Target, a roadblock/LC7 domain-containing protein from Cellvibrio: MMIEKNDFVIEKSELKNIFSKIFSSCNSIYATLISTTDGHPLVKQSRVNLNESTLAAMTSSCIALGDRIATEVEQNGCELTLIQNTEGYLAIKRVSRKWVITVLADKNVNLGLLLTATKNAAKLLEEELLASIKN

Starting binder, an 83-residue minibinder: NEDFEIEFFPAGGSVKDADKALKSAKKIVKKSGNKELSESFEILERSHNAFLKRRKNGELSDSETSFFISVFLEALDVLADAA

The two are predicted to dock like this:
Amino acid sequence: MMIEKNDFVIEKSELKNIFSKIFSSCNSIYATLISTTDGHPLVKQSRVNLNESTLAAMTSSCIALGDRIATEVEQNGCELTLIQNTEGYLAIKRVSRKWVITVLADKNVNLGLLLTATKNAAKLLEEELLASIKN
Amino acid sequence: NEDFEIEFFPAGGSVKDADKALKSAKKIVKKSGNKELSESFEILERSHNAFLKRRKNGELSDSETSFFISVFLEALDVLADAA
């Protein structure tokens, strides 16, 4: 049986392309995780051992806290959180109501490139989620 | 690092959850009277039917099944919120 290419909302090949663009944008980026705001990991690609379940749960909590802080200061929802650590960075970006992308980089990363790569990936993911709806 | 492959994880949703979400979204979209949302819903309904057919035929791995359900549930949620 033949099934058309866009029978699914997101093709695996498109997801692979998005991840490839993230990692090719900067050598300092070493891990990417897509997860839900409920704390469930969906997709991971990492150069290092990464506990996807723990990170997904923690990013869920981070987004929830960011939303509460944004509400407190009358800025509405949290769209992006950047955490700068001693040995690296992570950018946590909302993709849709329930999807989040987290991108990890070592401390030598160009921060502008990290943020741009994260925002572009989130935009592409959201566009793929909505492609069939838009038309 | 030999393990630099994309890994997909089981979602919390089930085929039953997808069926339920589809029925719920249909009611919301129909009540809205919005033609564009109705057309979008028909596309999602066709995607769901294609998924069910491929699953019945054994053409989907467990990871592909879980990924589709997660994507499908999110797309339906977005559609219902727009109505």

The site combined an exposed strand edge with a neighbouring hydrophobic surface. The binder's first strand paired with the target's Leu42 to Lys44. Its second and third helices met the target's N-terminal loop around Asp7 to Ile10, the region from Ser96 to Trp99, and the C-terminal helix around Leu129 to Ile133.

All structures here were computed rather than measured, so every effect on binding is a prediction. Each mutant was compared with the template, the best design up to that point.

## Mutant 1

The binder's second helix received serine 47 to lysine, and its third helix valine 78 to isoleucine. Ser47 had hydrogen-bonded to the backbone of the target's Asp7, and Val78 had touched the target's Leu130. Predicted affinity increased, and this mutant became the template.

Lys47 reached the backbone of the target's Ser132, while Ile78 spread across its Leu129, Leu130 and Ile133. Longer polar reach and fuller hydrophobic coverage could each have helped.

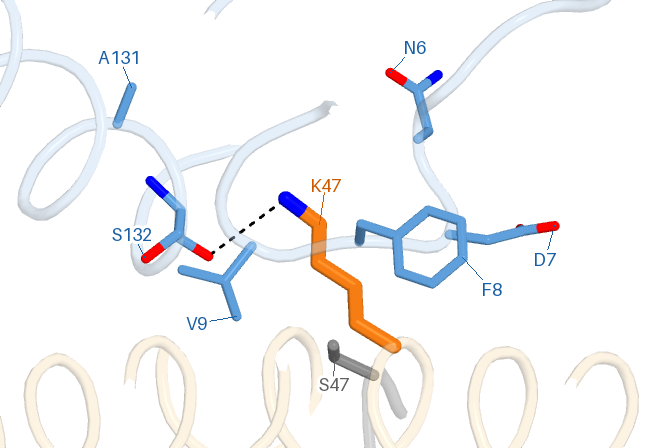
Serine 47 to lysine near the target's Asp7 and Ser132, with the old side chain gray, the new one orange and target residues blue. The close-ups each come from a single predicted structure, whose polar contacts are dashed; some don't hold up in repeat predictions, and the text doesn't count them.

## Mutant 2

Isoleucine 43 to tyrosine and lysine 47 to tyrosine both altered the binder's second helix. Ile43 had rested against the target's Asn135, and Lys47 had bonded to the backbone of its Ser132. The modelled interaction got weaker, so the template was kept.

Tyr43 touched the target's Ile3, Ser132 and Asn135 and bonded to its Asp7 backbone; Tyr47 lay against its Phe8 and Val9. These contacts may not have repaid the loss of lysine's charge and hydrogen bond, though neither mutation was isolated.

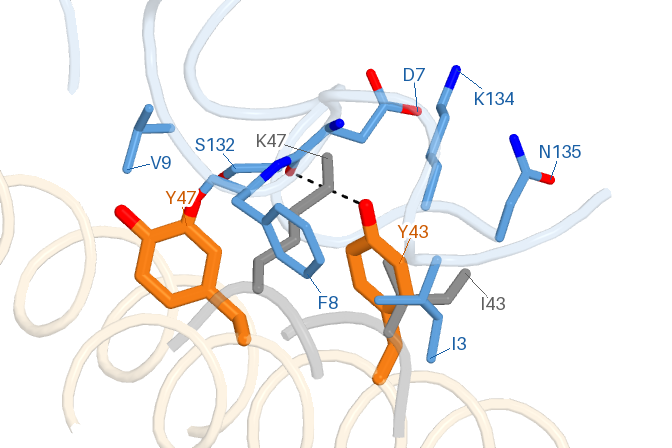
Isoleucine 43 to tyrosine and lysine 47 to tyrosine, among the target's Asp7, Phe8, Val9, Ser132 and Asn135.

## Mutant 3

Isoleucine 43 to arginine, made alone, replaced the binder side chain beside the target's Asn135. The result was a stronger modelled interaction and a new template.

Arg43 kept that contact and added a hydrogen bond to the backbone of the target's Ile133. Helix ends expose carbonyl oxygens, which probably suited a long, positively charged donor better than isoleucine.

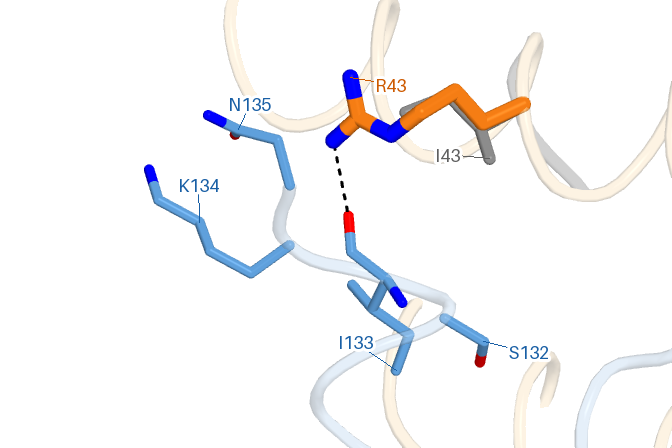
Isoleucine 43 to arginine beside the target's Ser132 to Asn135.

## Mutant 4

Alanine 75 to methionine enlarged a residue in the binder's third helix that had touched the target's Val9. Predicted affinity decreased, and Ala75 stayed.

Met75 additionally reached the target's Leu129, Leu130 and Ile133, but the binder's Glu74 lost close contact with the target's Ser96, Trp99 and Leu129. The added bulk seems to have displaced its neighbour.

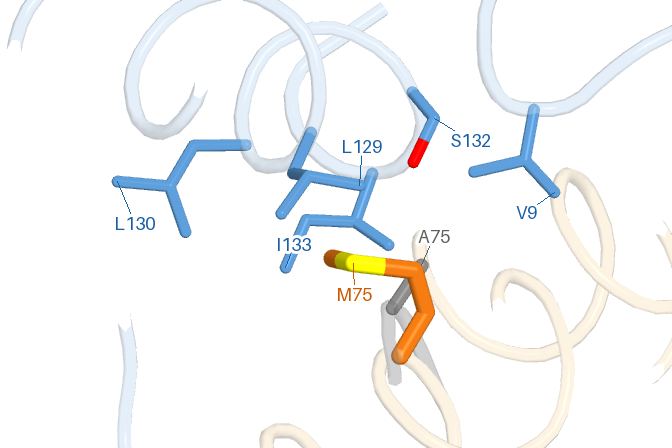
Alanine 75 to methionine between the target's Val9, Leu129, Leu130 and Ile133.

## Mutant 5

In the binder's second helix, leucine 44 to phenylalanine changed a residue lying against the target's Ser132. With the ring in place the modelled interaction got weaker, and leucine was retained.

Phe44 touched the target's Val9 instead. The binder's Arg43 switched backbone partners, and its Arg54 lost a salt bridge to the target's Asp7, suggesting that the rigid ring disturbed how this helix sat.

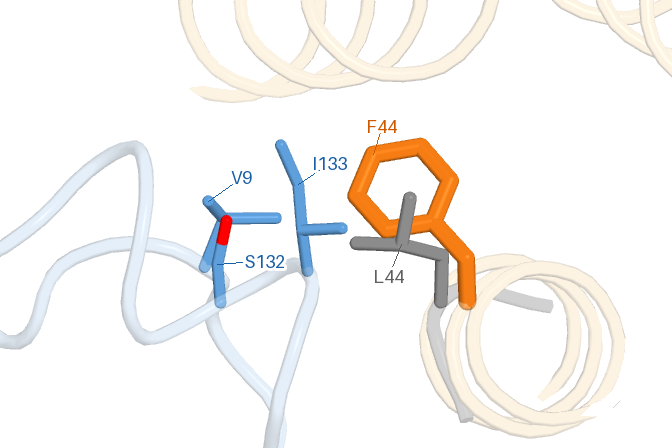
Leucine 44 to phenylalanine near the target's Val9, Ser132 and Ile133.

## Mutant 6

Phenylalanine 9 to methionine fell in the binder's first strand. Phe9 had touched the target's Pro41 to Lys44 and Glu52, with a backbone hydrogen bond to its Leu42. Predicted affinity increased, and Met9 entered the template.

Methionine preserved the strand pairing and all those contacts except the target's Val43. The binder's Glu7 also settled against the target's Lys44, and its Ser70 against the target's Leu42. A slimmer side chain may have let the strands fit together more comfortably.

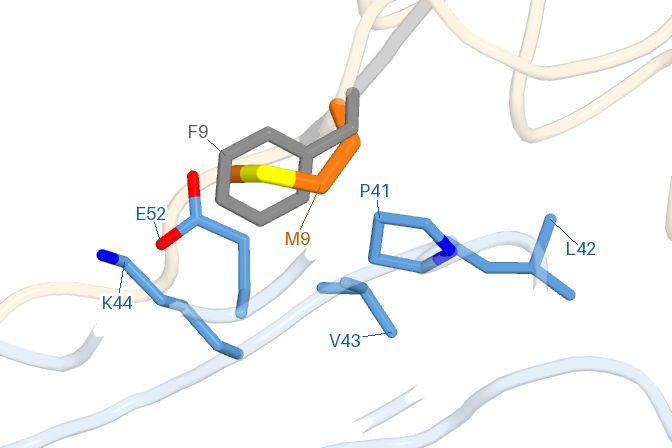
Phenylalanine 9 to methionine beside the target's Pro41 to Lys44 and Glu52.

## Mutant 7

Glutamate 64 to serine and isoleucine 78 to leucine were combined in the binder's third helix. Glu64 had formed a salt bridge with the target's Lys12, and Ile78 had touched its Leu129. The modelled interaction got much weaker, and both mutations were dropped.

Ser64 made only a neutral hydrogen bond to that lysine, while Leu78 kept the same partner. The binder's Glu7 also lost its salt bridge to the target's Lys44. Lost charge pairing was a plausible cause, but leucine's different branching could have contributed.

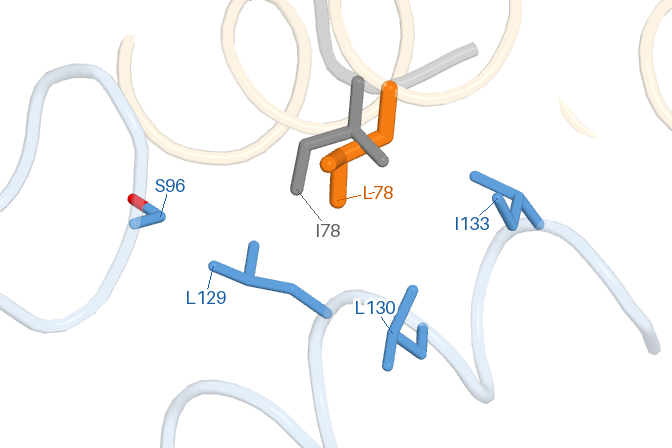
Isoleucine 78 to leucine near the target's Leu129, Leu130 and Ile133.

## Mutant 8

This mutant paired glutamate 7 to aspartate in the binder's first strand with serine 40 to leucine in its second helix. Glu7 had made a backbone hydrogen bond and a salt bridge with the target's Lys44; Ser40 had bonded to the backbone of the target's Ile133. Predicted affinity decreased sharply, leaving the template unchanged.

Asp7 of the binder kept the backbone pairing without the salt bridge, perhaps being too short. Leu40 touched the target's Ile133 and Lys134 but had no hydroxyl to donate a bond. Either loss could have mattered.

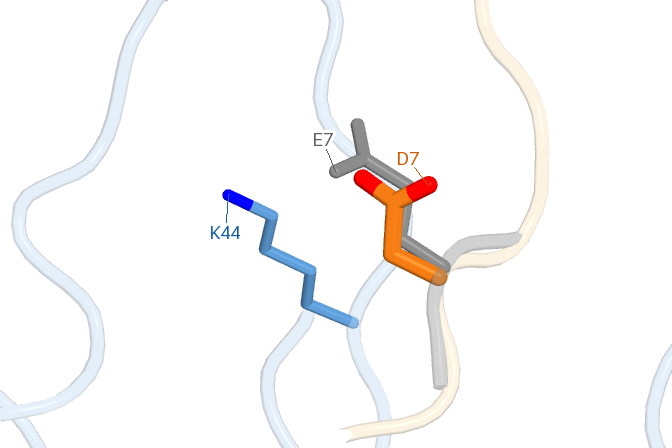
Glutamate 7 to aspartate beside the target's Lys44.

## Mutant 9

Methionine 9 to tryptophan was tested with serine 70 to valine, in the binder's third helix. Met9 had lain along the target's Pro41, Leu42, Lys44 and Glu52, and Ser70 against its Leu42. A large decrease in predicted affinity followed, and neither was kept.

Trp9 added contact with the target's Val43, and Val70 with its Trp99, so the contacts offered little explanation. Crowding was possible, since both enlarged residues bordered the target's Leu42.

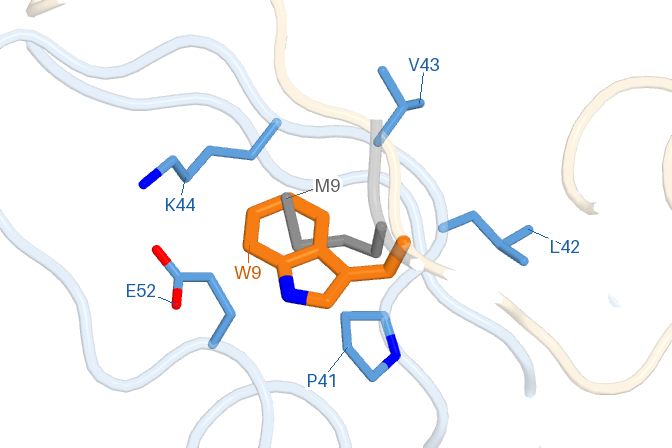
Methionine 9 to tryptophan beside the target's Pro41 to Lys44 and Glu52.

## Mutant 10

Glutamate 7 to tyrosine replaced the binder's acidic partner for the target's Lys44. The modelled interaction got weaker, and Glu7 remained.

Tyr7 still lay against the lysine and paired with its backbone, but could not form a salt bridge. Together with the aspartate mutant, this suggested that the position needed both negative charge and reach.

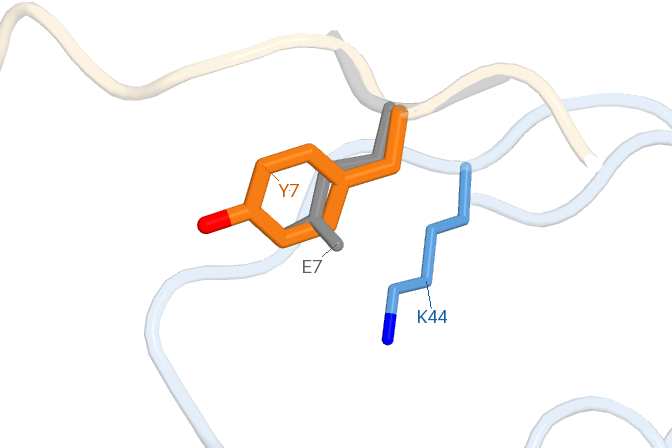
Glutamate 7 to tyrosine next to the target's Lys44.

## Mutant 11

Valine 71 to alanine trimmed a residue in the binder's third helix that faced the target's Val9, Ile10 and Trp99. The modelled interaction got stronger, making this the template.

Ala71 kept the same partners, and the binder's Ser70 now touched and hydrogen-bonded to the target's Trp99. The smaller side chain may have let the helix settle closer there; alanine also favors helical structure more than valine does.

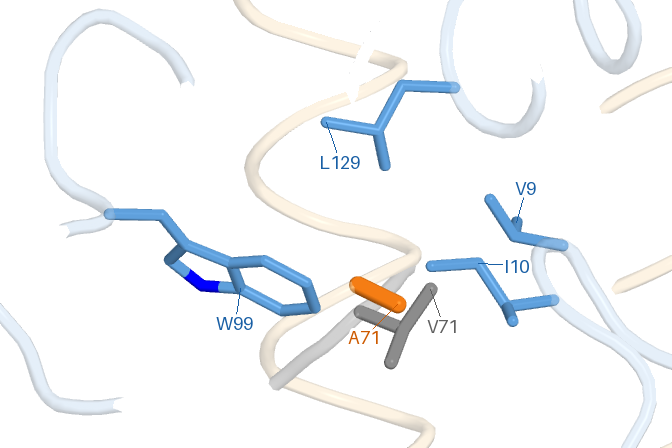
Valine 71 to alanine facing the target's Val9, Ile10 and Trp99.

## Mutant 12

Methionine 9 to isoleucine put a branched side chain at the binder position touching the target's Pro41, Leu42, Lys44 and Glu52. Predicted affinity was essentially unchanged, and the template kept Met9.

Ile9 reproduced those contacts and the strand pairing. Moderate size and hydrophobicity therefore seemed to matter more than methionine's particular flexibility.

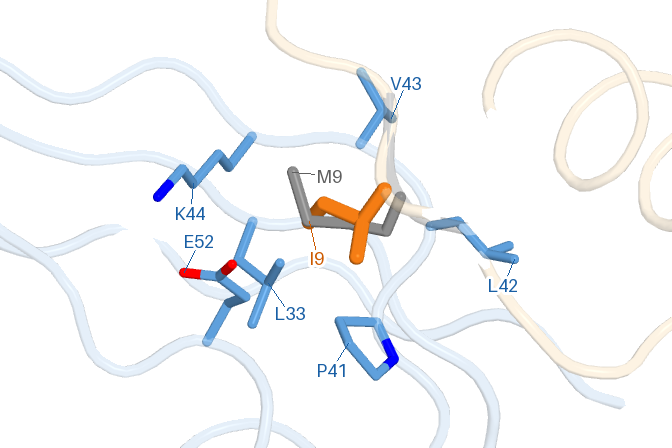
Methionine 9 to isoleucine among the target's Leu33, Pro41 to Lys44 and Glu52.

## Mutant 13

Glutamate 74 to aspartate shortened an acid in the binder's third helix. Glu74 had hydrogen-bonded to the target's Ser96 and Lys98 backbone while touching its Lys98, Trp99 and Leu129. Predicted affinity decreased, so glutamate stayed.

Asp74 held every contact except the backbone bond. Glutamate's extra methylene was probably needed to reach both hydrogen-bond partners at once.

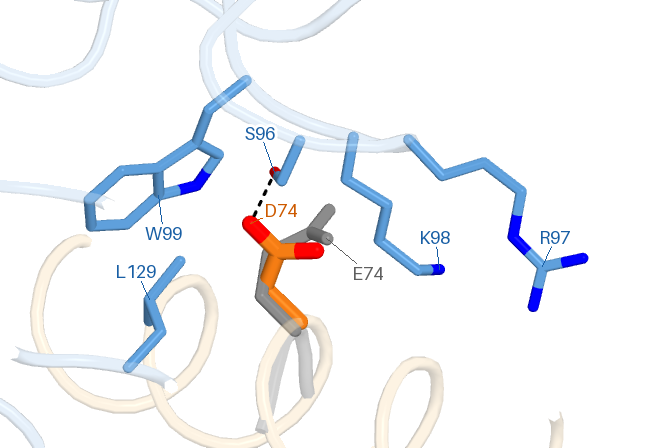
Glutamate 74 to aspartate beside the target's Ser96 to Trp99 and Leu129.

## Mutant 14

Phenylalanine 4 to tyrosine, in the binder's N-terminal loop, accompanied arginine 43 to tyrosine. Phe4 had touched the target's Phe23 and Gln45 to Arg47, and Arg43 had bonded to the target's Asn135 backbone. The modelled interaction held roughly steady, and the template stood.

Tyr4 had no stable target contact, while Tyr43 lay against the target's Ser132 and Lys134. Unless the effects cancelled, Phe4 contributed little and tyrosine's broad surface could substitute for arginine's hydrogen bond.

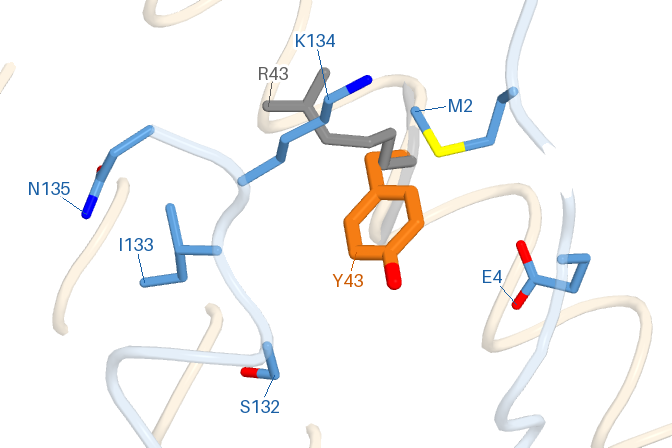
Arginine 43 to tyrosine near the target's Ser132 to Asn135.

## Mutant 15

The binder received phenylalanine 4 to valine and, in its third helix, aspartate 77 to glutamine. Phe4 had covered the target's Phe23 and Gln45 to Arg47; Asp77 had formed a salt bridge with the target's Lys98. Predicted affinity stayed about level, and neither mutation was adopted.

Val4 retained only a backbone hydrogen bond to the target's Gln45, and Gln77 touched its Arg97. Neither the ring nor this salt bridge appeared essential.

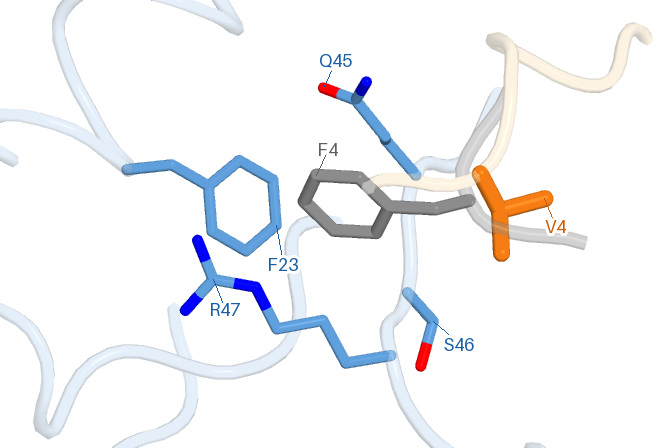
Phenylalanine 4 to valine near the target's Phe23 and Gln45 to Arg47.

## Mutant 16

Glutamate 39 to lysine, in the binder's second helix, came with serine 63 to glycine in its third. Neither original residue had a stable target contact. Predicted affinity increased, and both mutations joined the template.

Lys39 touched the target's Asn135, and the binder's Glu36 gained a hydrogen bond to that residue; Gly63 made no lasting contact. Positive charge may have suited the target's C-terminus, although an indirect effect of glycine could not be excluded.

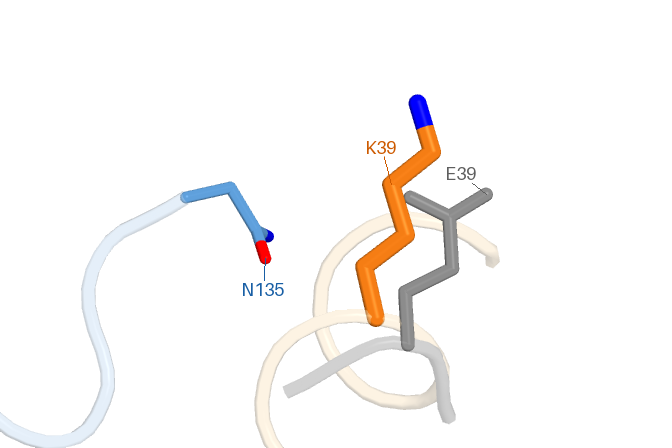
Glutamate 39 to lysine beside the target's Asn135.

## Mutant 17

Phenylalanine 4 to valine was made alone, removing the binder's ring from beside the target's Phe23 and Gln45 to Arg47. There was no clear change in the modelled interaction, so Phe4 stayed.

Val4 touched the target's Gln45 to Arg47 and kept the backbone bond, but missed its Phe23. That aromatic contact was apparently dispensable.

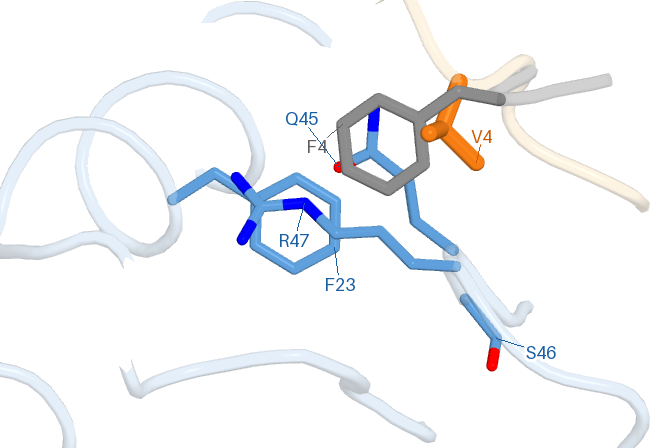
Phenylalanine 4 to valine beside the target's Phe23, Gln45, Ser46 and Arg47.

## Mutant 18

Asparagine 49 to lysine and arginine 54 to lysine altered the binder's second helix. Asn49 had no stable target contact, while Arg54 had formed a salt bridge with the target's Asp7 and touched its Phe8. Predicted affinity hardly moved, and the template was retained.

Lys49 also stayed clear of the target, and Lys54 preserved both interactions. Either long basic residue seemed adequate at position 54.

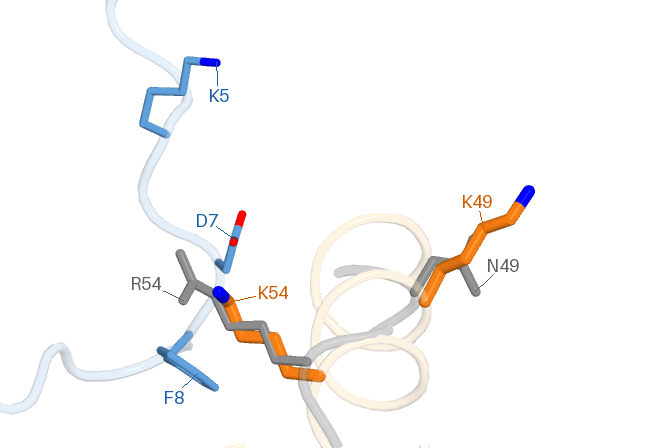
Arginine 54 to lysine and asparagine 49 to lysine, with the target's Lys5, Asp7 and Phe8.

## Mutant 19

Phenylalanine 4 to aspartate placed an acid where the binder's ring had met the target's Phe23 and Gln45 to Arg47. The modelled interaction was about as strong as before, and the mutation was not carried forward.

Asp4 kept just the backbone bond to the target's Gln45. Tolerance of such different side chains suggested that this loop position supplied little predicted affinity.

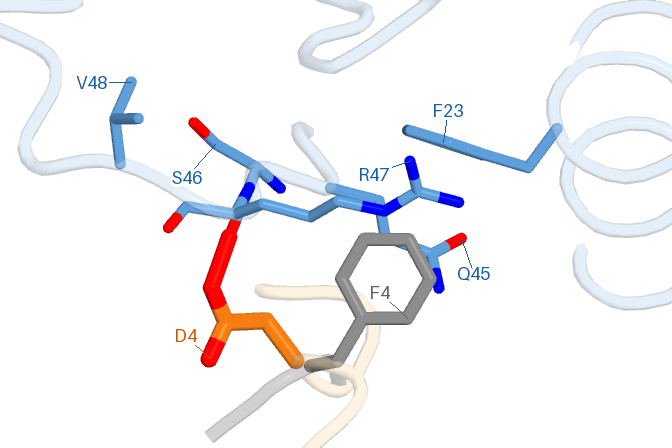
Phenylalanine 4 to aspartate near the target's Phe23 and Gln45 to Val48.

## The resulting design

Mutant 16 was the best overall, with a confidently modelled interface and much higher predicted affinity than the start. It carried Met9, Lys39, Arg43, Lys47, Gly63, Ala71 and Ile78.

Final binder: NEDFEIEFMPAGGSVKDADKALKSAKKIVKKSGNKELSKSFERLERKHNAFLKRRKNGELSDGETSFFISAFLEALDILADAA

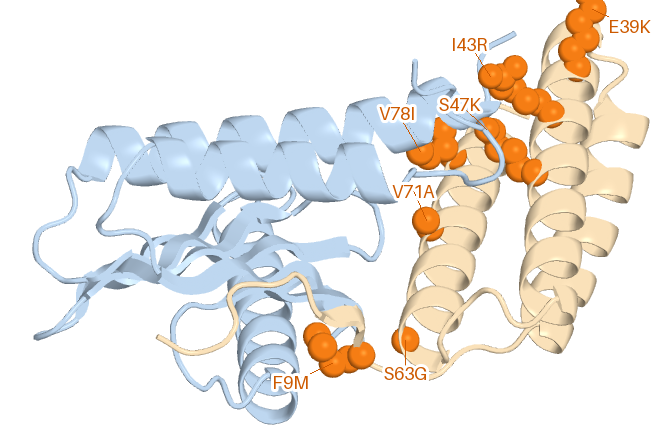
The final complex, with the target pale blue, the binder pale orange and side chains that differ from the start as orange spheres.

## What this target wants

The predictions favored a binder strand paired with the target's Leu42 to Lys44, with methionine or isoleucine at binder position 9 and glutamate at 7, although that glutamate's salt bridge was absent from the final model. The binder's Ile6, Phe8 and Phe67 provided hydrophobic contacts throughout but were never varied.

Along the binder's third helix, the models preferred alanine at 71 and 75, facing the target's Val9, and glutamate at 74 to reach the target's Ser96 to Lys98 loop. Glu64 opposite the target's Lys12 and Ile78 against its C-terminal helix also belonged to the favored designs, though each was tested only in paired mutations.

Near the target's chain ends, the predictions leaned toward hydrogen-bond donors on the binder's second helix. The evidence was clearest for Arg43, where tyrosine may also serve, and less direct for Lys39, Ser40 and Lys47. Binder position 4 was permissive, and 54 accepted either arginine or lysine.

The predictions argued against extra bulk at binder positions 44 and 75, large rings at 9, and shortening or neutralizing the glutamates that faced the target. Added contacts were often a poor trade when they crowded a neighbour or replaced a well-placed polar interaction.